Antibody Fv design against a GntR family transcriptional regulator

The target, a GntR family transcriptional regulator from Streptomyces uncialis: MSYGPDDQIERDAPDAPYEQLAEILRARIARGDWKPDRALTAETRLSGEYKLSRPTIRRAIDALVDAGLVYRVPGRGAFVTARGAGGDT

The starting Fv, numbered sequentially along each chain: VH: EVQLVESGGGLVQPGGSLRLSCAASGYDLRHSSINWVRQAPGKGLEWVGDIIIFFGYTNYNQNFKDRFTISRDKSKNTAYLQMNSLRAEDTAVYYCARAEVLKLGQQALGYWGQGTLVTVSS VL: DIQMTQSPSSLSASVGDRVTITCRASESVSGIFGNGLNWFQQKPGKAPKLLIYSASTLQSGVPSRFSGSGSGTDFTLTISSLQPEDFATYYCHQIGKSSAAFGQGTKVEIK

Predicted structure:
């Protein structure tokens, strides 16, 4: 089951919180919340927005990096790839 | 380290169907992009499509979109290639390959399986 | 979909020769950091082996006689001094926004 860009974390769901967040963030990228080669919302702010620990936020972003949808620039944060912005489904 | 294994190849009649599997041991493929690439005897490499196992999102070479479906089982860390309405020209070795994420979001197919042969013949 | 065209389709060369293979993409892949153009070597009966990624970066374990260059839509693989183990087929490859493609291949044969 995929999550939409405005979904919230459901602690009782079978998916782990980081998995839910990864799907939500991918949906937000697909909706255009962040453009190609633009930074995602900072991890500290995402932690507050979703009420998840920073290691959990980082794990969700790592899933997006491993999928080639996001890339990290040391000291600068996480950015949307061309493939991330281009994906529809 | 990471070893990809294709399976499910074999002999099939024209018009038939076949499902190939791609799995790995010892590493987390769930977040990886898995690519299907085929090579007909004596011919070059042809990209079939890809899937991100975790998200289930796919991209296809338009030449195959009508007959081939790429899917996955997230719990098994496995990607599948379902081939329908098979023709003689679909005879090929089918490889799966894992995209390696590189600097600044670039990707390359760094890990390949050994391939599985599909033969479409009467 | 993106298409890749290699030249030549085949070539004959002797050990020690300098070999140049070119690859042209039908379009440039968008993004600030350019194309992720890759080169593969394949020997008969074996899976392709990644040689070069990001147009010019050698994969670990690949001899320095291999080099890659180019940007935009035009790319080159060079083997500075051909060795016996380099007789193989070479493919360029690119991953685009919603597609990917290989060149048709260049077979390097012994003269």
């Amino acid at each position: 089951m995929s999550y939409g860009p405005d979904d919230q974390i459901e602690r009782d769901a079978p998916d782990a919180p980081y998995e839910q967040l990864a799907e939500i963030l991918r949906a937000r990228i697909a909706r255009g919340d962040w453009k190609p080669d633009r930074a995602l919302t900072a991890e500290t702010r995402l932690s507050g927005e979703y009420k998840l620990s920073r290691p959990t936020i980082r794990r969700a972003i790592d899933a997006l990096v491993d999928a080639g949808l996001v890339y990290r620039v040391p000291g600068r944060g996480a950015f949307v790839t061309a493939r991330g912005a281009g994906g529809d489904t | 380290e990471v070893q990809l294994v294709e399976s499910g190849g074999g002999l099939v009649q024209p018009g038939g169907s076949l499902r190939l599997s791609c799995a790995a041991s010892g590493y987390d493929l769930r977040h990886s992009s898995i690519n299907w690439v085929r090579q007909a005897p004596g011919k070059g490499l042809e990209w079939v499509g890809d899937i991100i196992i975790f998200f289930g999102y796919t991209n296809y070479n338009q030449n195959f979109k009508d007959r081939f479906t790429i899917s996955r089982d997230k719990s098994k860390n496995t990607a599948y290639l379902q081939m329908n309405s098979l023709r003689a020209e679909d005879t090929a070795v089918y490889y799966c390959a894992r995209a390696e994420v590189l600097k600044l979001g670039q990707q390359a197919l760094g890990y390949w399986g050994q391939g599985t042969l599909v033969t479409v013949s009467s | 979909d993106i298409q890749m065209t290699q030249s030549p389709s085949s070539l004959s060369a002797s050990v020690g020769d300098r070999v140049t293979i070119t690859c042209r993409a039908s379009e440039s892949v968008s993004g600030i950091f350019g194309n992720g153009l890759n080169w593969f070597q394949q020997k008969p009966g074996k899976a392709p082996k990644l040689l070069i990624y990001s147009a010019s970066t050698l994969q670990s374990g690949v001899p320095s006689r291999f080099s890659g260059s180019g940007s935009g839509t035009d790319f080159t693989l060079t083997i500075s001094s051909l060795q016996p183990e380099d007789f193989a087929t070479y493919y360029c490859h690119q991953i685009g926004k919603s597609s990917a493609a290989f060149g048709q291949g260049t077979k390097v044969e012994i003269k």

All structures and binding outcomes here are computed predictions, not measurements.

1. Heavy-chain Phe54→Asn ranks far worse than the starting design, our first reference. In CDR-H2, the phenylalanine lies against Glu19, Ala22 and Glu23 on a target helix. The asparagine design cannot be placed reliably on the target, so its contacts are unknown. A small polar amide probably cannot replace a broad ring covering alanine and the carbon stems of the glutamates.

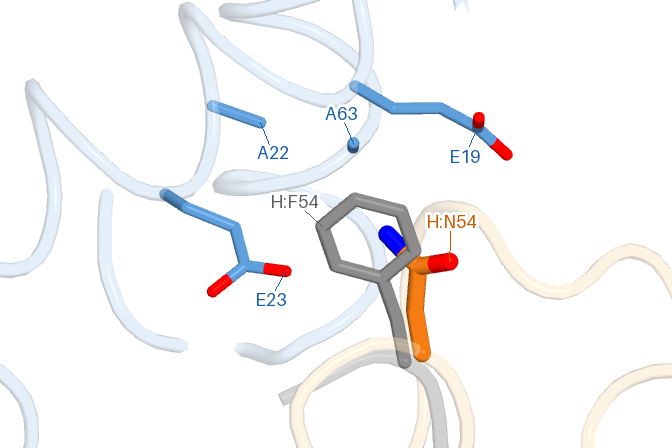
Heavy-chain Phe54→Asn overlaid on the reference pose, with the old side chain gray, the new one orange, and target Glu19, Ala22, Glu23 and Ala63 blue. Dashes in these pictures mark polar contacts in a single prediction; the text counts only contacts that most of the models share.

2. Light-chain Lys97→Ile scores below the reference. This CDR-L3 lysine rests against target Gly86, in a loop near the C-terminus. With isoleucine the binding geometry is uncertain, but a plausible reading is that a long, flexible, charged side chain suits this spot better than a stiff hydrophobic one.

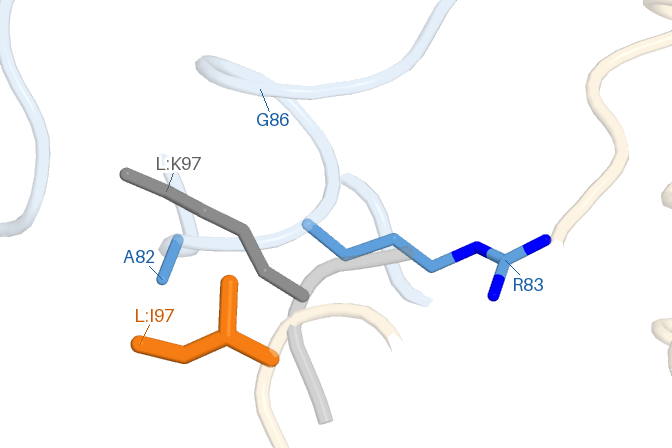
Light-chain Lys97→Ile with target Ala82, Arg83 and Gly86.

3. With heavy-chain Phe55→Met, the modelled interaction gets much weaker. The original ring covers a patch formed by target Ala22, Glu23, Arg26, Leu64, Ala67 and Leu69, while the methionine design yields no dependable complex. Hydrophobicity alone seems insufficient here, perhaps because a flexible, unbranched side chain costs more to hold in place.

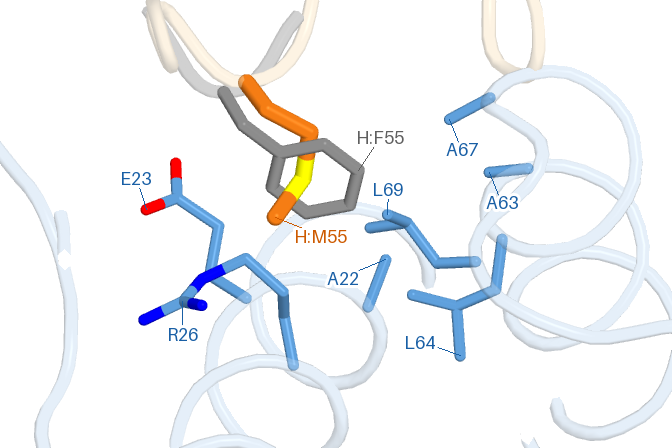
Heavy-chain Phe55→Met overlaid on the reference pose, among target Ala22, Glu23, Arg26, Leu64, Ala67 and Leu69.

4. Heavy-chain Gly105→Arg ranks far worse than the reference. The CDR-H3 glycine only grazes target Tyr71 and Thr81, and the mutant has no trustworthy placement to compare it with. There may be too little room for arginine, or the loop may need a backbone conformation that glycine adopts more easily.

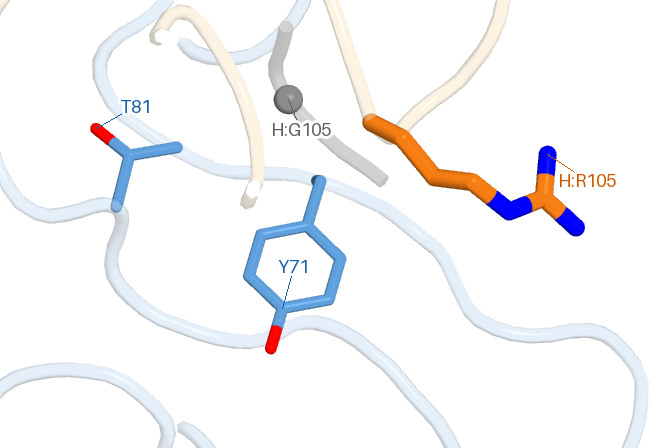
Heavy-chain Gly105→Arg superimposed on the reference pose, beside target Tyr71 and Thr81.

5. Heavy-chain Ser33→Asn + Gln107→Leu scores far above the starting design and becomes the reference. Ser33 has no consistent target contact, whereas asparagine just reaches target Asp66, Ala67 and Arg83. In CDR-H3, glutamine skims target Ala67, Gly68 and Arg83, but leucine packs properly against Gly68 and Arg83. Heavy-chain Val101 also shifts from target Asp66 to Gly68, Tyr71 and Thr81, while heavy-chain Leu104 leaves Tyr71. A nonpolar side chain should suit glycine and the carbon stem of arginine, though neither mutation can be credited separately.

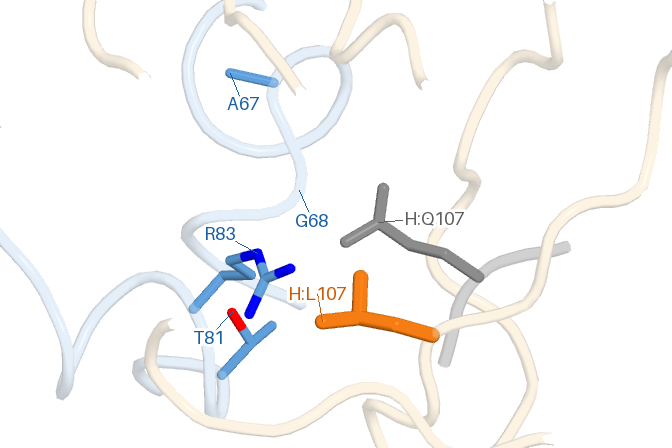
Heavy-chain Gln107→Leu with target Ala67, Gly68, Thr81 and Arg83.

6. Light-chain Ser98→Arg ranks worse than the new reference. Serine brushes target Arg83; arginine instead lies against target Gly86, and light-chain Phe33 loses its packing with target Ala85. That may be a poor exchange, and extra positive charge near Arg83 could add to the cost.

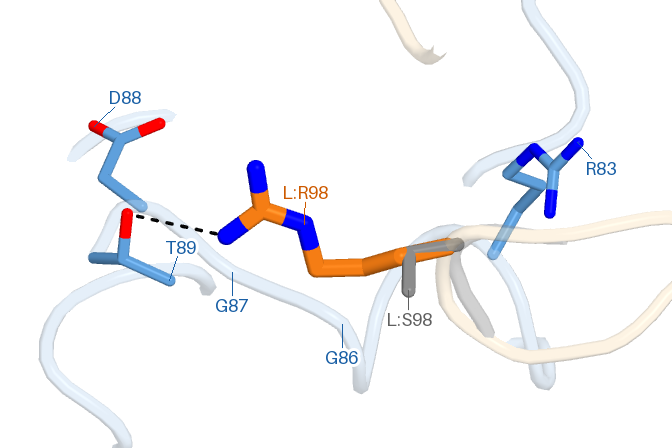
Light-chain Ser98→Arg with target Arg83 and the stretch from Gly86 to Thr89.

7. Light-chain Ala100→Glu makes the modelled interaction much weaker. Alanine has only marginal contact with target Arg83, and glutamate forms a salt bridge to it, so the contacts do not explain the loss. One possibility is that heavy-chain Asp50 already satisfies this arginine, leaving another carboxylate unable to repay the cost of shedding its water.

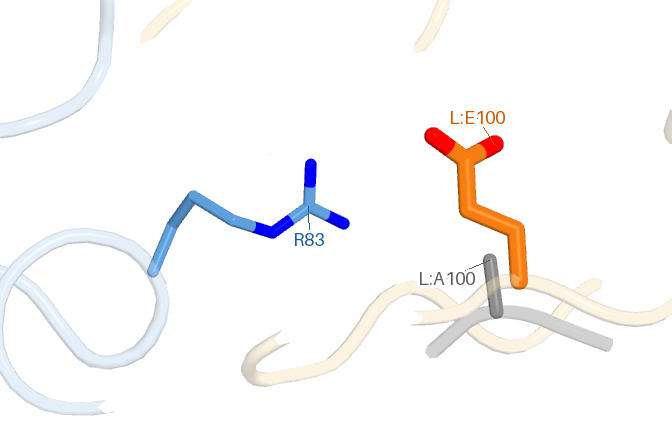
Light-chain Ala100→Glu beside target Arg83.

8. Heavy-chain Ala99→Leu ranks better and is carried into the reference. Alanine makes no lasting contact, while leucine reaches the edge of target Ala67, Gly68 and Arg83. Its neighbors adjust: heavy-chain Leu107 trades target Gly68 for Thr81, which heavy-chain Val101 gives up. Since the new direct contacts are light, the gain may come from filling space at the base of CDR-H3 and supporting the loop.

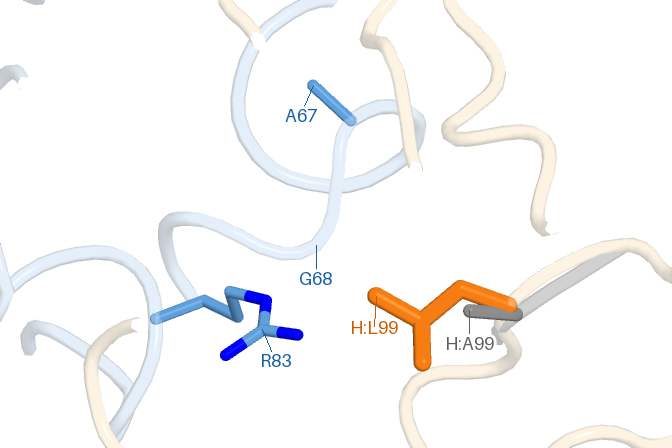
Heavy-chain Ala99→Leu with target Ala67, Gly68 and Arg83.

9. The design with heavy-chain His31→Arg scores below the reference. This CDR-H1 histidine packs against target Tyr18, Ala63 and Asp66, and its backbone hydrogen-bonds to that of Ala67. Arginine keeps all of this except Tyr18 and adds a salt bridge to Asp66, but it also approaches target Arg59. Heavy-chain Val101 loses target Tyr71 as well. Repulsion between the arginines and lost tyrosine packing probably outweigh the new ion pair.

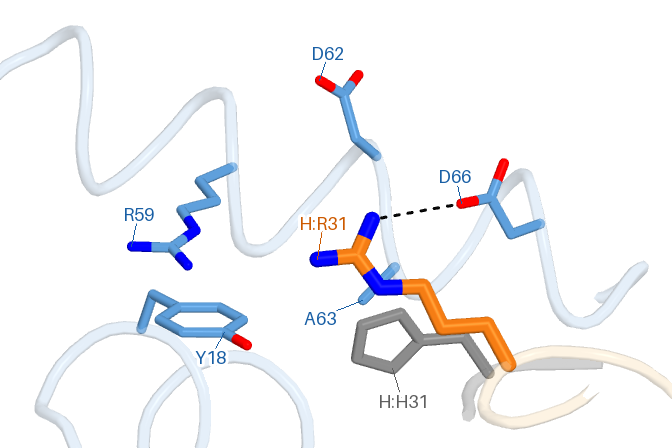
Heavy-chain His31→Arg among target Tyr18, Arg59, Asp62, Ala63 and Asp66.

10. Light-chain Phe33→Val ranks about level with the reference and is not kept. The CDR-L1 ring spans target Pro36, Thr81, Ala82 and Ala85. Valine instead meets target Tyr71 and makes a main-chain hydrogen bond with the Ala82 backbone, while light-chain Ile32 lets go of target Pro36 and Asp37. The loop appears to have an alternative arrangement of similar value.

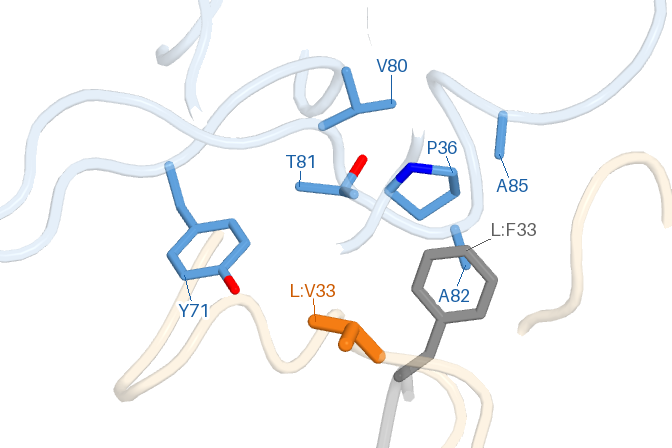
Light-chain Phe33→Val with target Pro36, Tyr71, Val80, Thr81, Ala82 and Ala85.

11. With heavy-chain Asn33→Ser + Asn59→Asp, the modelled interaction gets far weaker. In the reference, both asparagines lightly touch target Arg83, and Asn33 also brushes target Asp66 and Ala67. The mutant complex is too uncertain to read. Undoing the earlier mutation at position 33 could be responsible, as could adding an acid near Arg83, which would echo design 7.

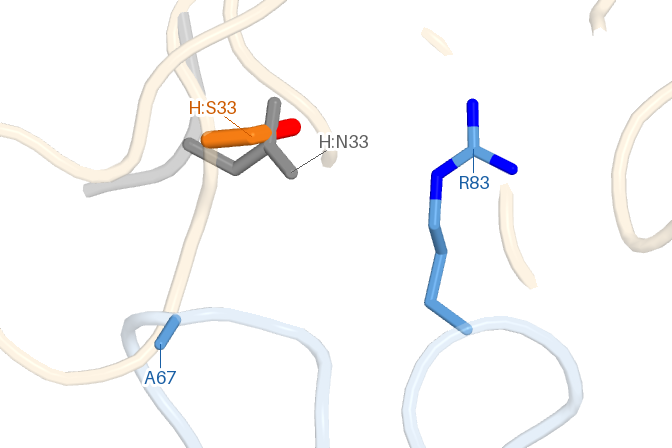
Heavy-chain Asn33→Ser overlaid on the reference pose, near target Ala67 and Arg83.

12. Heavy-chain Phe55→Leu scores above the reference and replaces it. Leucine keeps the packing against target Glu23 and Arg26 but gives up Ala22, Leu64, Ala67 and Leu69. In return, heavy-chain Phe54 picks up target Ala22, heavy-chain Arg30 packs against target Glu19, and heavy-chain His31 hydrogen-bonds to that glutamate. The smaller side chain may let its neighbors settle against the helix. Taken with design 3, this suggests that shape matters more than aromaticity, with branched leucine fitting where the more flexible methionine does not.

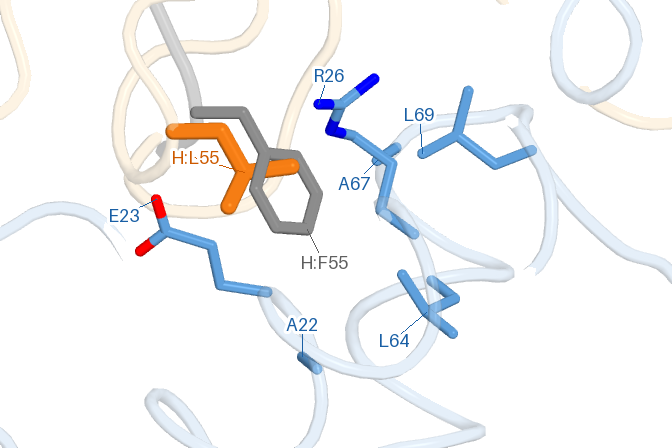
Heavy-chain Phe55→Leu among target Ala22, Glu23, Arg26, Leu64, Ala67 and Leu69.

13. Light-chain Lys97→Arg leaves the modelled interaction essentially unchanged, so lysine stays. Both residues hydrogen-bond to target Arg83 through their backbone and lie along target Ala85 and Gly86. Given the isoleucine result in design 2, the position seems to favor a long, basic side chain without much regard for which one.

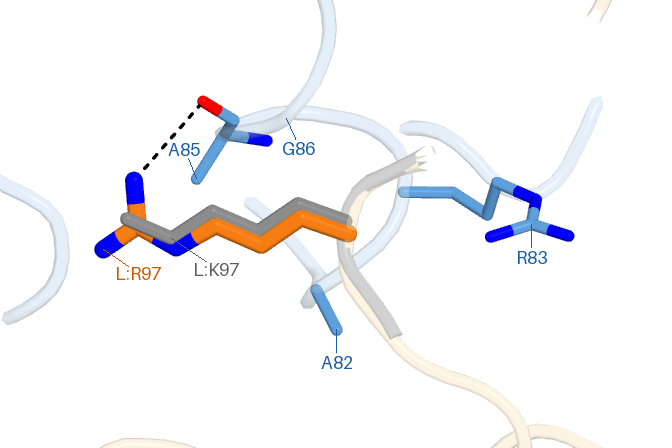
Light-chain Lys97→Arg with target Ala82, Arg83, Ala85 and Gly86.

14. Heavy-chain Ile52→Phe ranks far worse than the reference. Isoleucine sits on the hydrophobic surface of target Ala67 and Leu69. Phenylalanine keeps both and reaches Arg83 too, but target Glu19 loses its packing with heavy-chain Arg30 and its hydrogen bond with heavy-chain His31. The ring is probably too bulky, gaining local contact while disturbing the fit of CDR-H1.

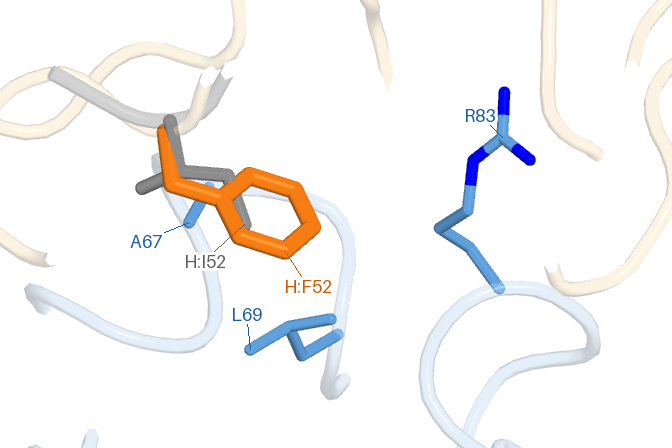
Heavy-chain Ile52→Phe with target Ala67, Leu69 and Arg83.

15. Heavy-chain His31→Tyr + Leu99→Ile scores far below the reference. Tyrosine preserves the packing with target Tyr18 and Ala63 and the backbone bond to Ala67, and adds contact with Asp66. However, it hydrogen-bonds to target Tyr18 in place of Glu19, and heavy-chain Arg30 stops packing against Glu19. Isoleucine still grazes target Gly68 and Arg83 but no longer Ala67. The looser hold on Glu19, a beta-branched residue at the base of CDR-H3, or both could account for the drop.

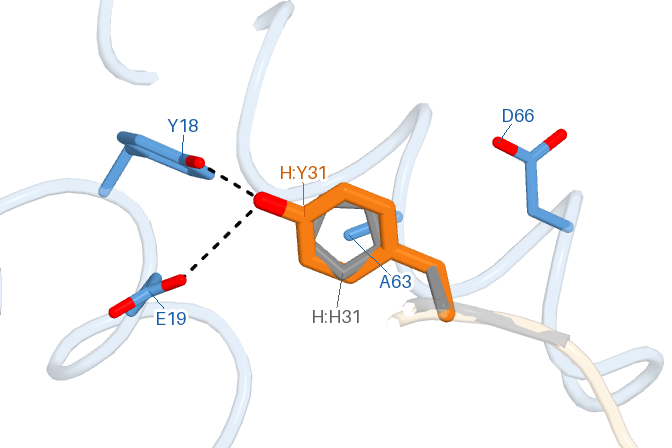
Heavy-chain His31→Tyr with target Tyr18, Glu19, Ala63 and Asp66.

16. Heavy-chain Asp50→Gly + Ile52→Thr greatly weakens the modelled interaction. In the reference, the aspartate forms a salt bridge with target Arg83 and the isoleucine covers target Ala67 and Leu69. No reliable complex emerges for the mutant. Glycine cannot supply the charge and threonine offers less nonpolar surface, so both are plausible causes, and this design cannot separate them.

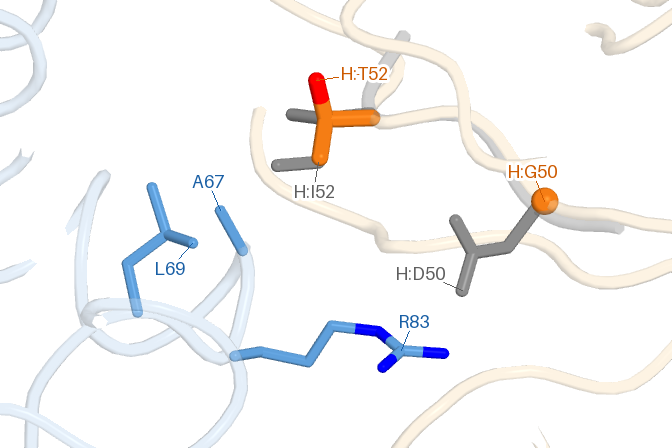
Heavy-chain Asp50→Gly + Ile52→Thr superimposed on the reference pose, with target Ala67, Leu69 and Arg83.

17. With heavy-chain Leu107→Tyr, the design ranks much worse. Leucine packs against target Thr81 and Arg83; tyrosine keeps Thr81 but swaps the Arg83 packing for a hydrogen bond to its backbone. Heavy-chain Val101 moves from target Gly68 to Val65, and heavy-chain Tyr57 gains a hydrogen bond to the backbone of target Asp88. Light-chain Ile32 and Phe33 both lose target Pro36, with Phe33 picking up target Tyr71. Such widespread rearrangement suggests that the larger ring does not fit the space leucine occupies.

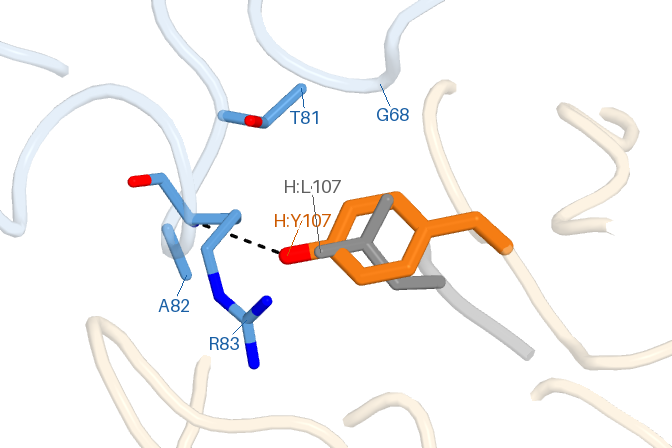
Heavy-chain Leu107→Tyr with target Gly68, Thr81, Ala82 and Arg83.

18. Heavy-chain Arg30→His + Asn33→Phe scores far below the reference. The arginine packs against target Glu19 and forms a salt bridge with it, while the asparagine sits at the fringe of target Asp66, Ala67 and Arg83. The mutant's position on the target is unresolved. A shorter, mostly neutral histidine would likely lose the salt bridge, and phenylalanine may crowd the interface, but neither effect is isolated.

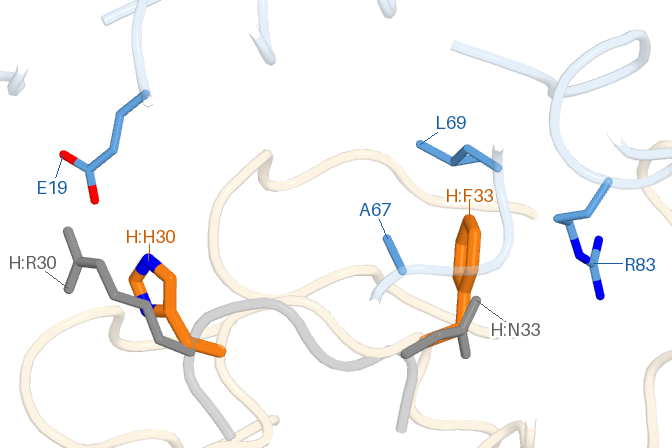
Heavy-chain Arg30→His + Asn33→Phe with target Glu19, Ala67, Leu69 and Arg83.

The best overall is design 12, which ranks far better than the start and has a confidently predicted interface. It carries heavy-chain Ser33→Asn + Phe55→Leu + Ala99→Leu + Gln107→Leu, with the light chain unchanged.

Its sequence is: VH: EVQLVESGGGLVQPGGSLRLSCAASGYDLRHSNINWVRQAPGKGLEWVGDIIIFLGYTNYNQNFKDRFTISRDKSKNTAYLQMNSLRAEDTAVYYCARLEVLKLGQLALGYWGQGTLVTVSS VL: DIQMTQSPSSLSASVGDRVTITCRASESVSGIFGNGLNWFQQKPGKAPKLLIYSASTLQSGVPSRFSGSGSGTDFTLTISSLQPEDFATYYCHQIGKSSAAFGQGTKVEIK

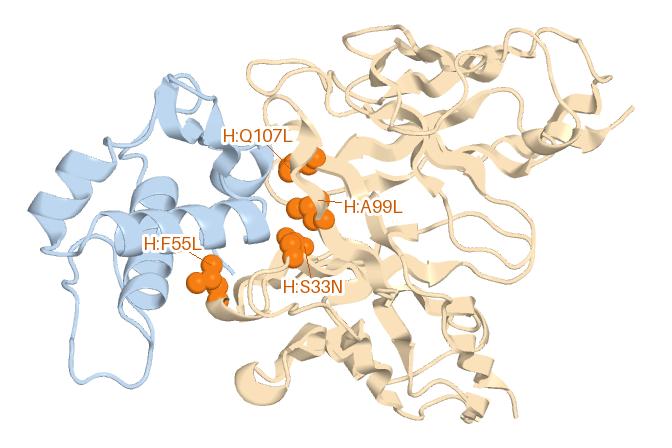
The whole final complex, with the target pale blue, the binder pale orange and the side chains that differ from the start as orange spheres.

The predictions favor a binder that surrounds target Arg83 with a mix of chemistry. Heavy-chain Asp50 supplies the salt bridge, the backbones of light-chain Gly96, Lys97 and Ser99 supply hydrogen bonds, and heavy-chain Leu107 and light-chain Ile95 supply nonpolar packing. Nearby, leucine is favored at heavy-chain position 99. Heavy-chain Asn33 also appears useful, although it is only ever changed alongside another residue.

On the target helix bearing Glu19, the favored arrangement has heavy-chain Arg30 and His31 as polar partners for that glutamate, a ring at heavy-chain position 54, and leucine at 55 against target Glu23 and Arg26. Modest aliphatic side chains cover the ground between these sites, with heavy-chain Ile52 on target Ala67 and Leu69, and heavy-chain Val101 on target Gly68 and Tyr71. The light chain allows some freedom, accepting phenylalanine or valine at position 33 and lysine or arginine at 97, though isoleucine at 97 ranks worse.

The predictions disfavor aromatic bulk at heavy-chain positions 52 and 107, along with heavy-chain asparagine at 54, methionine at 55 and arginine at 31 or 105. They also disfavor added charge near target Arg83, whether arginine at light-chain position 98 or glutamate at 100. Against this target, a new salt bridge or hydrogen bond is no assurance of a stronger modelled interaction, and the favored designs use medium-sized nonpolar side chains that leave room for the polar contacts to target Glu19 and Arg83.